The binder covers a stretch of beta strands and neighbouring loops on an AraC-like protein from Burkholderiaceae, a surface that mixes aromatic rings and prolines with charged side chains. The binder is a helical minibinder of 90 residues.

Target sequence: MDIESFKADLTNTGYQEVLEKTYAPNQFIETHKHPFRARAVITAGEMTISWGAVSREYRVGDIFEIEAGDEHSEQYGPTGATYLVGRKFPA

Starting binder: SDEDMLLARIQRGVRVYTRRYREIRERHERRRRRRGREEEEEEERRELERLLRRVLRRYIRRNYSSLSRREQRRLVDRAFEIIVADDGKV

In silico complex, binder last:
Amino acid sequence: MDIESFKADLTNTGYQEVLEKTYAPNQFIETHKHPFRARAVITAGEMTISWGAVSREYRVGDIFEIEAGDEHSEQYGPTGATYLVGRKFPA
Amino acid sequence: SDEDMLLARIQRGVRVYTRRYREIRERHERRRRRRGREEEEEEERRELERLLRRVLRRYIRRNYSSLSRREQRRLVDRAFEIIVADDGKV
């Protein structure tokens, strides 16, 4: 799925915001949560998201989702990463 | 918390305005690489922030009129801080 199709899908499925963020090499974001649902595609680099004992690695073209209220942490790879993320806020 | 959910609903409700705000902010960040524009860009950013506060005040007054003025102002300040600090983190 290309980036424009991904953005269109976000808009069509009720995501209110689309943002891009780049993280530095090896950056670690400690466990946190947020009240919105996130759906994102990796556009550069790689990262790992952990939900407690479960971890998944994401590379360019991979899509990840984080449910509202789910605790998670993020480990960015040796070249950092960029993602394009949609956010769906509660009604 | 109950306040976190309320602030999330406020963000949803003002989405049209926050999208416009973010588009302009991103344009300013791209232009930052150019020499000699720092003061003009800073004043434009302040003006955008004043507009965002006005939008938040109107929205909260309309949709949360049962809250005291003190509480309405506090919600404006909290929502403002969340929106301007938002840089795309998940």

All structures and outcomes here are computed from models of the interface, not measured. Every swap is in the binder, and each variant is built on and compared with the incumbent, the best design so far.

## Variant 1

With R9L + R22S, the binder is predicted to bind less tightly. In the starting design, R9 on helix 1 lies against target A91 and hydrogen-bonds to its backbone, while R22 on helix 2 forms a salt bridge with target E17 and touches target L19. The variant cannot be placed reliably, perhaps because neither leucine nor serine has arginine's reach or charge.

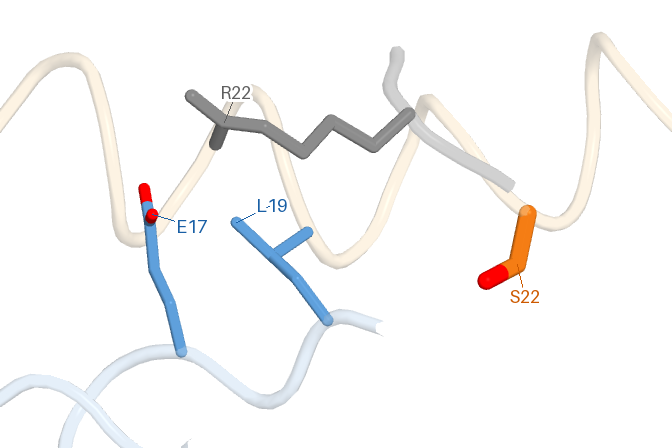
R22S laid onto the earlier pose, with the old side chain gray, the new one orange and target E17 and L19 blue. Throughout, dashed lines are the polar contacts of just the one model drawn; only those that persist from model to model count as bonds in the text.

## Variant 2

The R9M + K89Y form performs worse than the incumbent in the model. Binder K89, in the terminal loop, rests on target K21 and makes a backbone hydrogen bond to target R87. Tyrosine adds a rigid ring there, and methionine cannot copy binder R9's hydrogen bond, but no dependable structure shows which matters.

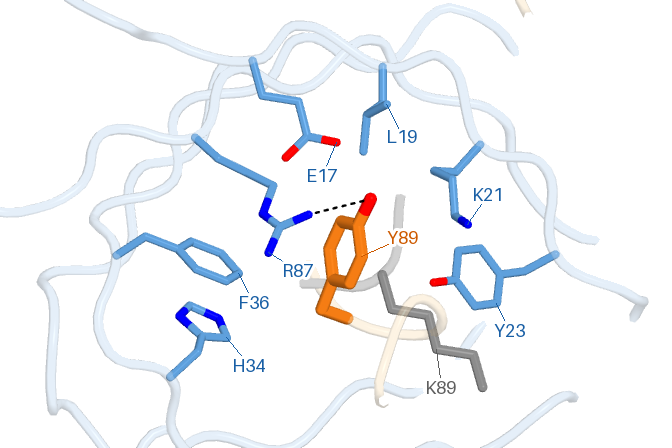
K89Y among target K21, Y23, H34, F36 and R87.

## Variant 3

As for R12L + R15L, the binder ends up with weaker predicted binding. Both helix 1 arginines touch target Q16, and R12 also meets target F89 and A91, hydrogen-bonding to the F89 backbone. A leucine side chain cannot make that bond, one possible reason the model finds no convincing placement.

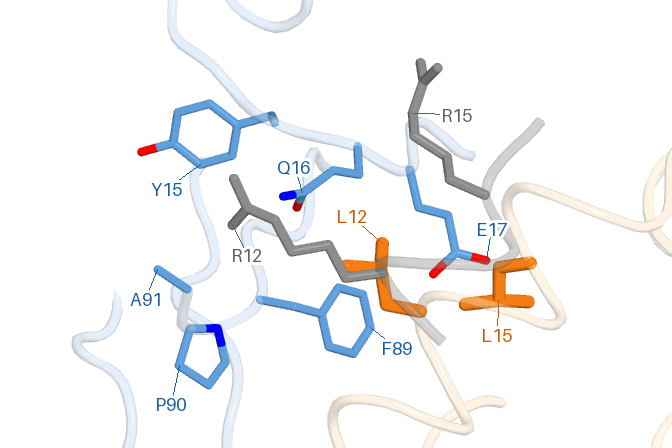
R12L + R15L beside target Q16, E17, F89 and A91.

## Variant 4

The R12H + R22I + G88L + V90Y variant is computed to perform worse than the incumbent. Binder G88 makes a backbone hydrogen bond to target Y83, and binder V90 nestles among target F64, I66, Y83 and V85. Larger side chains may crowd this hydrophobic site, but two contacting arginines also go and the new geometry is uncertain.

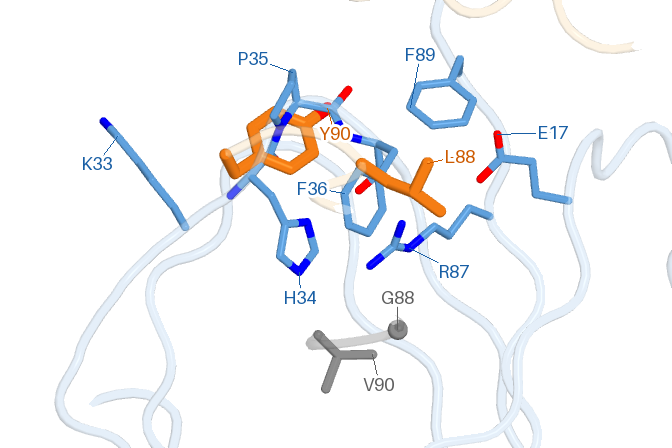
G88L + V90Y laid onto the earlier pose, with target H34, P35, F36 and R87.

## Variant 5

I'd call Q11I + R15F neutral for predicted binding. On helix 1, I11 keeps glutamine's contact with target F89, while F15 leans on target E17 where arginine touched target Q16. Binder I82 gains contacts with target P35, F36 and R87 as binder M5, A8 and R9 lose others. These changes may offset one another, and the starting design stays.

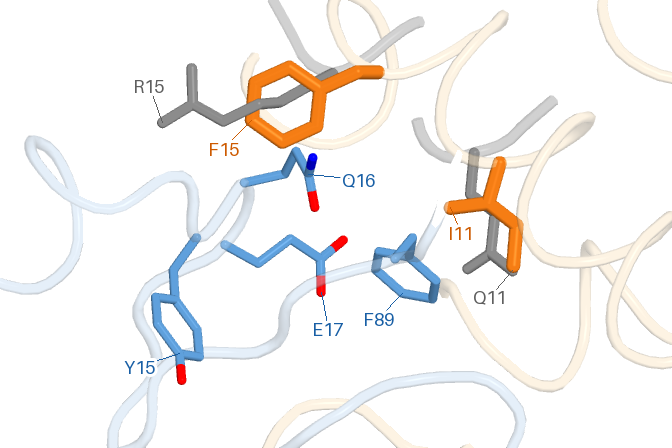
Q11I + R15F near target Q16, E17 and F89.

## Variant 6

Following R9V + R15F + R22M + E26D, the binder is expected to bind less tightly, and its position on the target is unresolved. Binder E26, on helix 2, has no steady contact to lose, and R15F is tolerated in variant 5. Suspicion therefore falls on removing the arginines that bond to target A91 and E17.

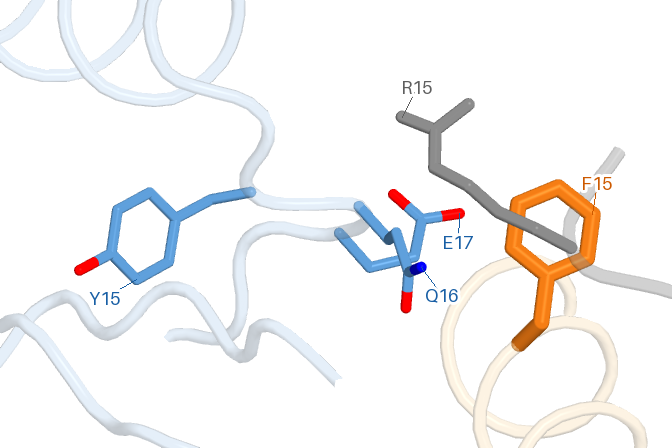
R15F beside target Y15, Q16 and E17.

## Variant 7

With Y17Q + G88D, the modelled binder appears to bind more tightly and becomes the incumbent. Binder position 17, on helix 1, has no steady contact before or after. The backbone hydrogen bond from loop position 88 moves from target Y83 to Y23 as the binder shifts. Binder V16 and D86 now meet target Q16 and F36 respectively, while helix 1 gives up contacts with target P90 and A91. The benefit may come from this reseating, since the new aspartate forms no salt bridge.

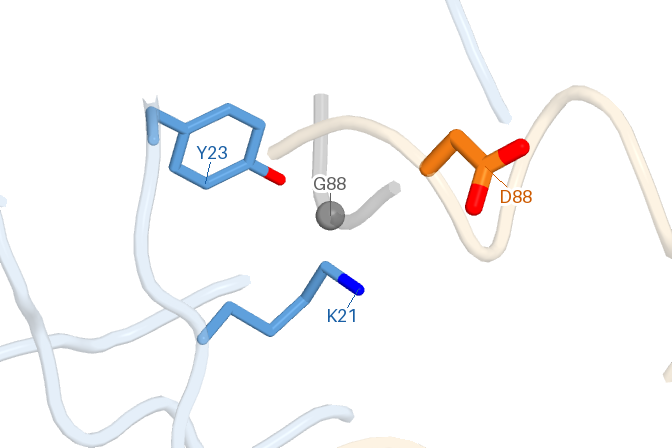
G88D with target K21 and Y23, the old binder laid onto the new pose.

## Variant 8

The R12F + E29I form is predicted to perform worse than the incumbent. Binder R12 lies against target F89, whereas E29 on helix 2 only grazes target E20 and K21. Phenylalanine could in principle stack on the target's ring, but no trustworthy complex emerges.

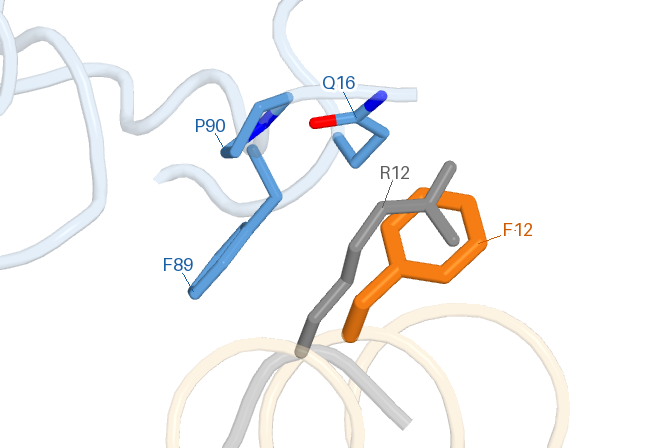
R12F near target Q16, F89 and P90.

## Variant 9

As for R9Y + T18S + I82E + D86N, the binder ends up binding better in the model, and all four swaps carry forward. Binder Y9 reaches target A91, which arginine no longer touches in the incumbent. On helix 4, N86 keeps aspartate's contacts with target F36 and R87 without its charge, and E82 skims target P35. Binder loop position 18 still has no steady contact. Binder A8 and R12 also regain contacts, so closer packing of helix 1 is a plausible cause.

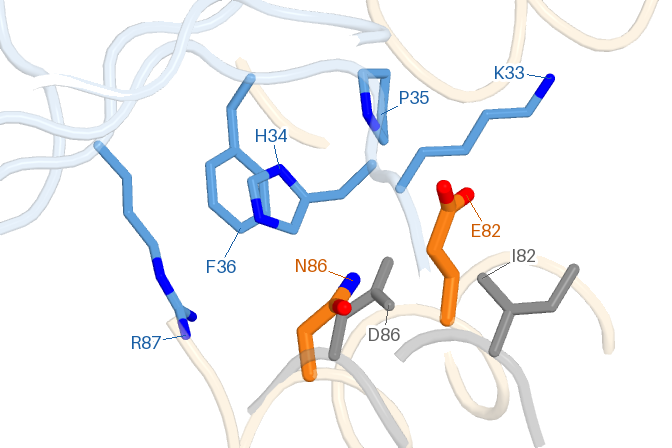
I82E + D86N with target P35, F36 and R87.

## Variant 10

The Q11M + A79V variant performs far worse than the incumbent in the prediction. Binder M11 touches target F89 as glutamine does, and position 79 on helix 4 has no steady contact either way. Binder R12 loses target Q16, but a like-charge approach between binder R15 and target R87 also disappears. The contacts do not explain so large a drop.

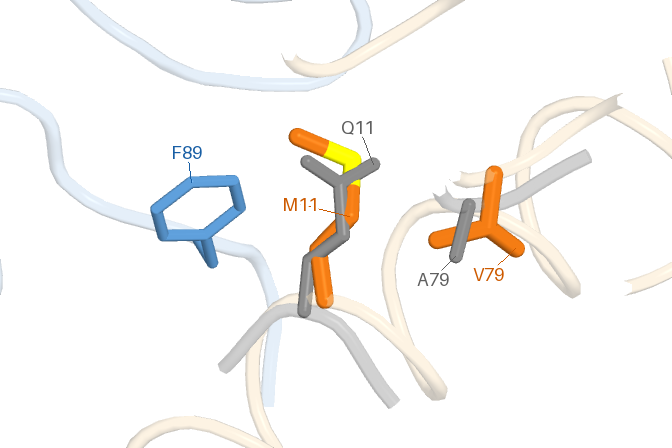
Q11M + A79V with target F89.

## Variant 11

I'd call R12L + I24L a heavy loser for predicted binding, with no credible arrangement of the complex. Binder I24, on helix 2, has no steady target contact, while binder R12 spans target Q16, F89 and A91. Losing that long side chain is the likelier cause.

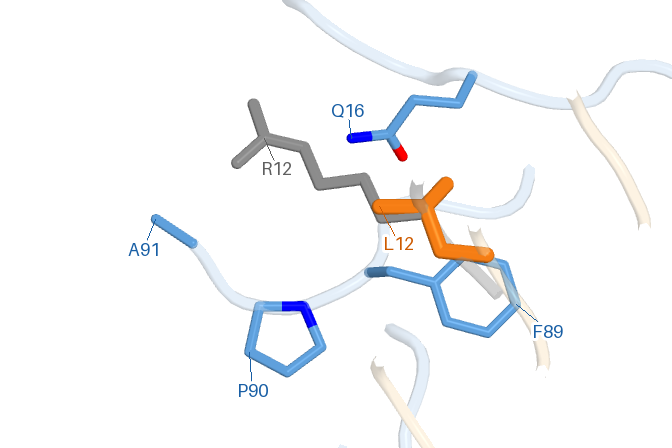
R12L beside target Q16, F89, P90 and A91.

## Variant 12

Following R12Y + R15M + E82I + N86D, the binder is expected to bind far less tightly. The helix 4 swaps restore starting residues near target P35 and F36. The others remove both arginines lying on target Q16 and F89, including binder R15, which has a salt bridge to target E17. The model cannot settle on a placement, so the blame cannot be divided.

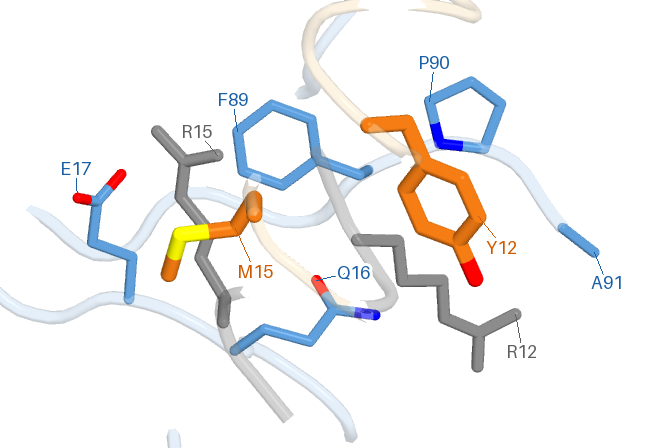
R12Y + R15M near target Q16, E17, F89 and A91.

## Variant 13

With R15L + R20E, the binder is predicted to bind far more tightly and takes over as the incumbent. Binder R15 pairs with target E17 but also sits near the positive target R87. L15 has no steady contact, nor does position 20 on helix 2 in either form.

The binder shifts: its D2 gains a salt bridge to target K33, its M5 settles on target H34 and P35, and its Y9 leaves target A91 to lie among P35, F36, F89 and P90. Binder A8 and Q11 lose contacts. The swaps seem to act indirectly, by favoring a better seat for helix 1, and neither can be credited alone.

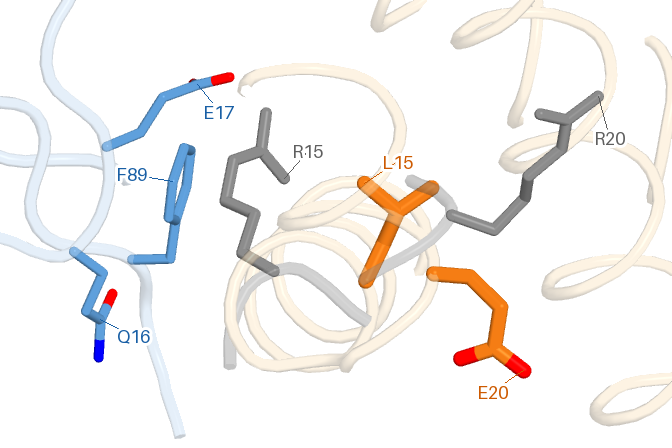
R15L + R20E with target Q16, E17 and F89.

## Variant 14

The Y9F + Q17I + R25P + K89Q form performs far worse than the incumbent in the model and cannot be docked with confidence. Binder Y9 loses its hydroxyl, binder Q17 only brushes target Q16 to begin with, and binder K89, which touches target I29 and H32, is shortened. Proline is a natural suspect: it can disrupt helix 2 and cannot replace binder R25's hydrogen bond to the target V18 backbone.

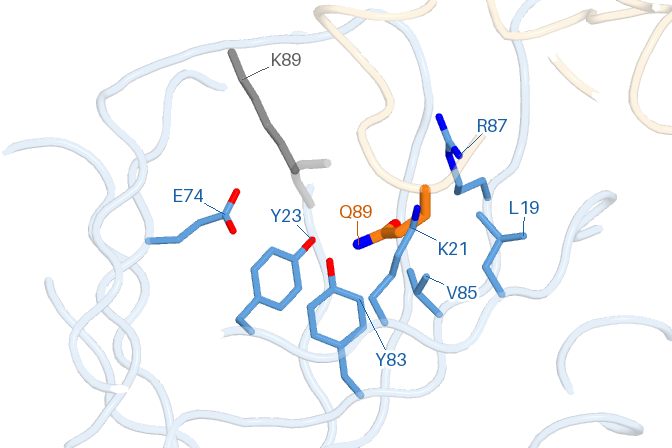
K89Q laid onto the earlier pose, with target K21, Y23, E74 and Y83.

## Variant 15

As for M5W + D87Q, the binder ends up with worse computed binding. On helix 1, W5 keeps methionine's contacts with target H34 and P35 and adds K33. On helix 4, Q87 keeps a backbone hydrogen bond to target K21 and adds one to target R87. However, binder D2 loses its salt bridge to target K33, perhaps displaced by the bulky indole, and that may outweigh the additions.

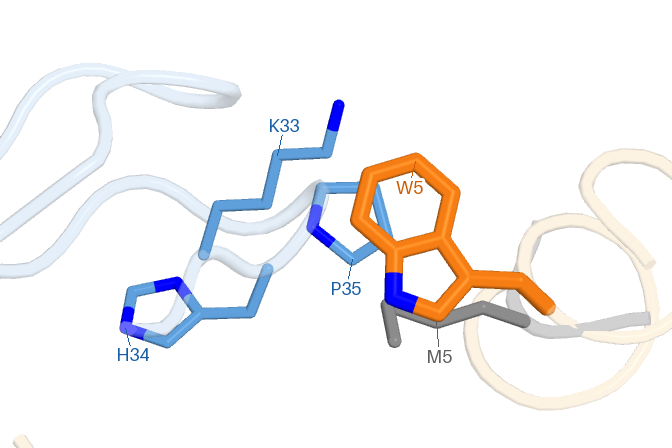
M5W beside target K33, H34 and P35.

## Variant 16

The G13Y + Q17T + Y21R + R25W variant is predicted to perform far worse than the incumbent. Binder G13 and Q17 lightly touch target F89 and Q16 respectively. On helix 2, Y21 hydrogen-bonds to target E17, and R25 to the target V18 backbone. Added bulk at position 13 or disruption of those bonds could be responsible, but the modelled complex is too uncertain to tell.

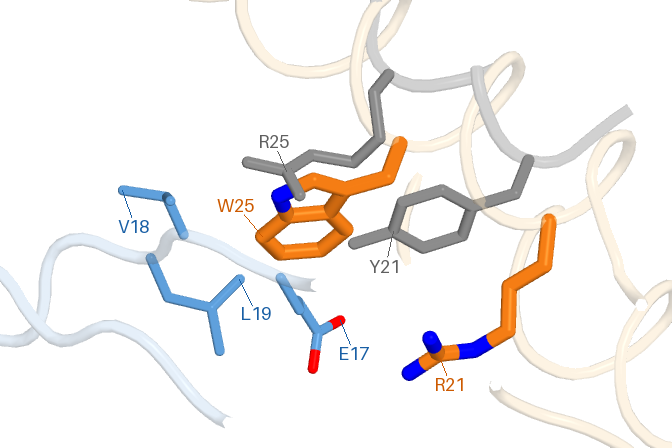
Y21R + R25W laid onto the earlier pose, with target E17, V18 and L19.

## Variant 17

I'd call M5Y + Q17H a loser by a wide margin for predicted binding. Binder H17 improves on glutamine's glancing contact, hydrogen-bonding to target Q16 and touching target F89. Yet binder Y5 hardly meets target H34 and P35, binder D2 loses target K33, and binder L6 and Y9 come off target P90. As in variant 15, a ring may fit this loop less well than flexible methionine.

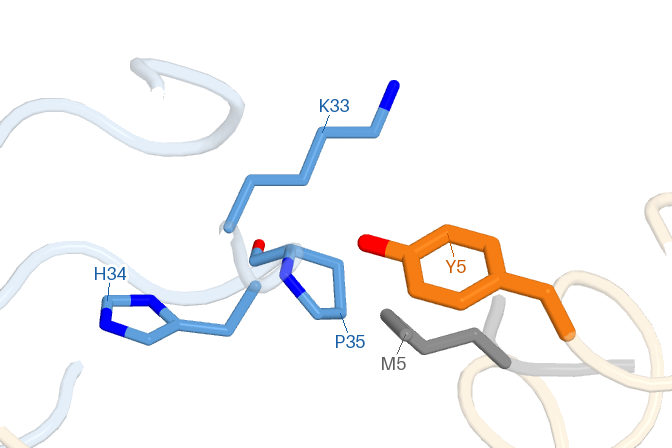
M5Y beside target K33, H34 and P35.

## The resulting design

The best design is variant 13, predicted to bind far better than the start. It carries R9Y + R15L + Y17Q + T18S + R20E + I82E + D86N + G88D.

Final binder: SDEDMLLAYIQRGVLVQSREYREIRERHERRRRRRGREEEEEEERRELERLLRRVLRRYIRRNYSSLSRREQRRLVDRAFEEIVANDDKV

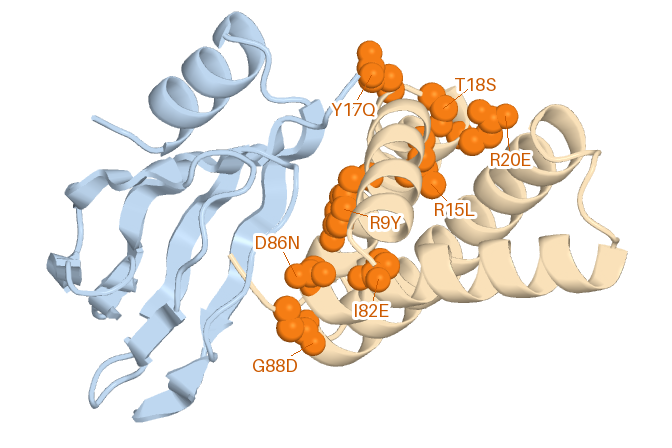
The final complex, with the target pale blue, the binder pale orange and side chains that differ from the start as orange spheres.

## What the target wants

The predictions favor a largely hydrophobic helix 1 face against the target's loops. Binder Y9 lays an aromatic ring among target P35, F36, F89 and P90, with aliphatic L6, I10 and V16 extending the binder's packing. Flexible binder M5 covers target H34 and P35 while acidic binder D2 pairs with target K33.

Along the strands, polar contacts stand out. Binder R12 forms a salt bridge with target E17 and rests on target F89, despite the nearby target R87. Every variant replacing it fares worse, though none changes it alone. Binder Y21 and R25 supply hydrogen-bond donors for target E17 and the V18 backbone. Binder D87, D88 and V90 attach through backbone hydrogen bonds, with the small hydrophobic V90 against target F64, E74 and Y83 and the long binder K89 on target I29 and H32.

Because all swaps come in groups, the cautions are inferences. The predictions favor keeping binder R12 and avoiding large rings at position 5, proline or tryptophan at 25, and the Q11M + A79V pair. They do not reward every contact: the best design gives up binder R15's salt bridge, while variants that add contacts but lose binder D2's pairing with target K33 fall behind.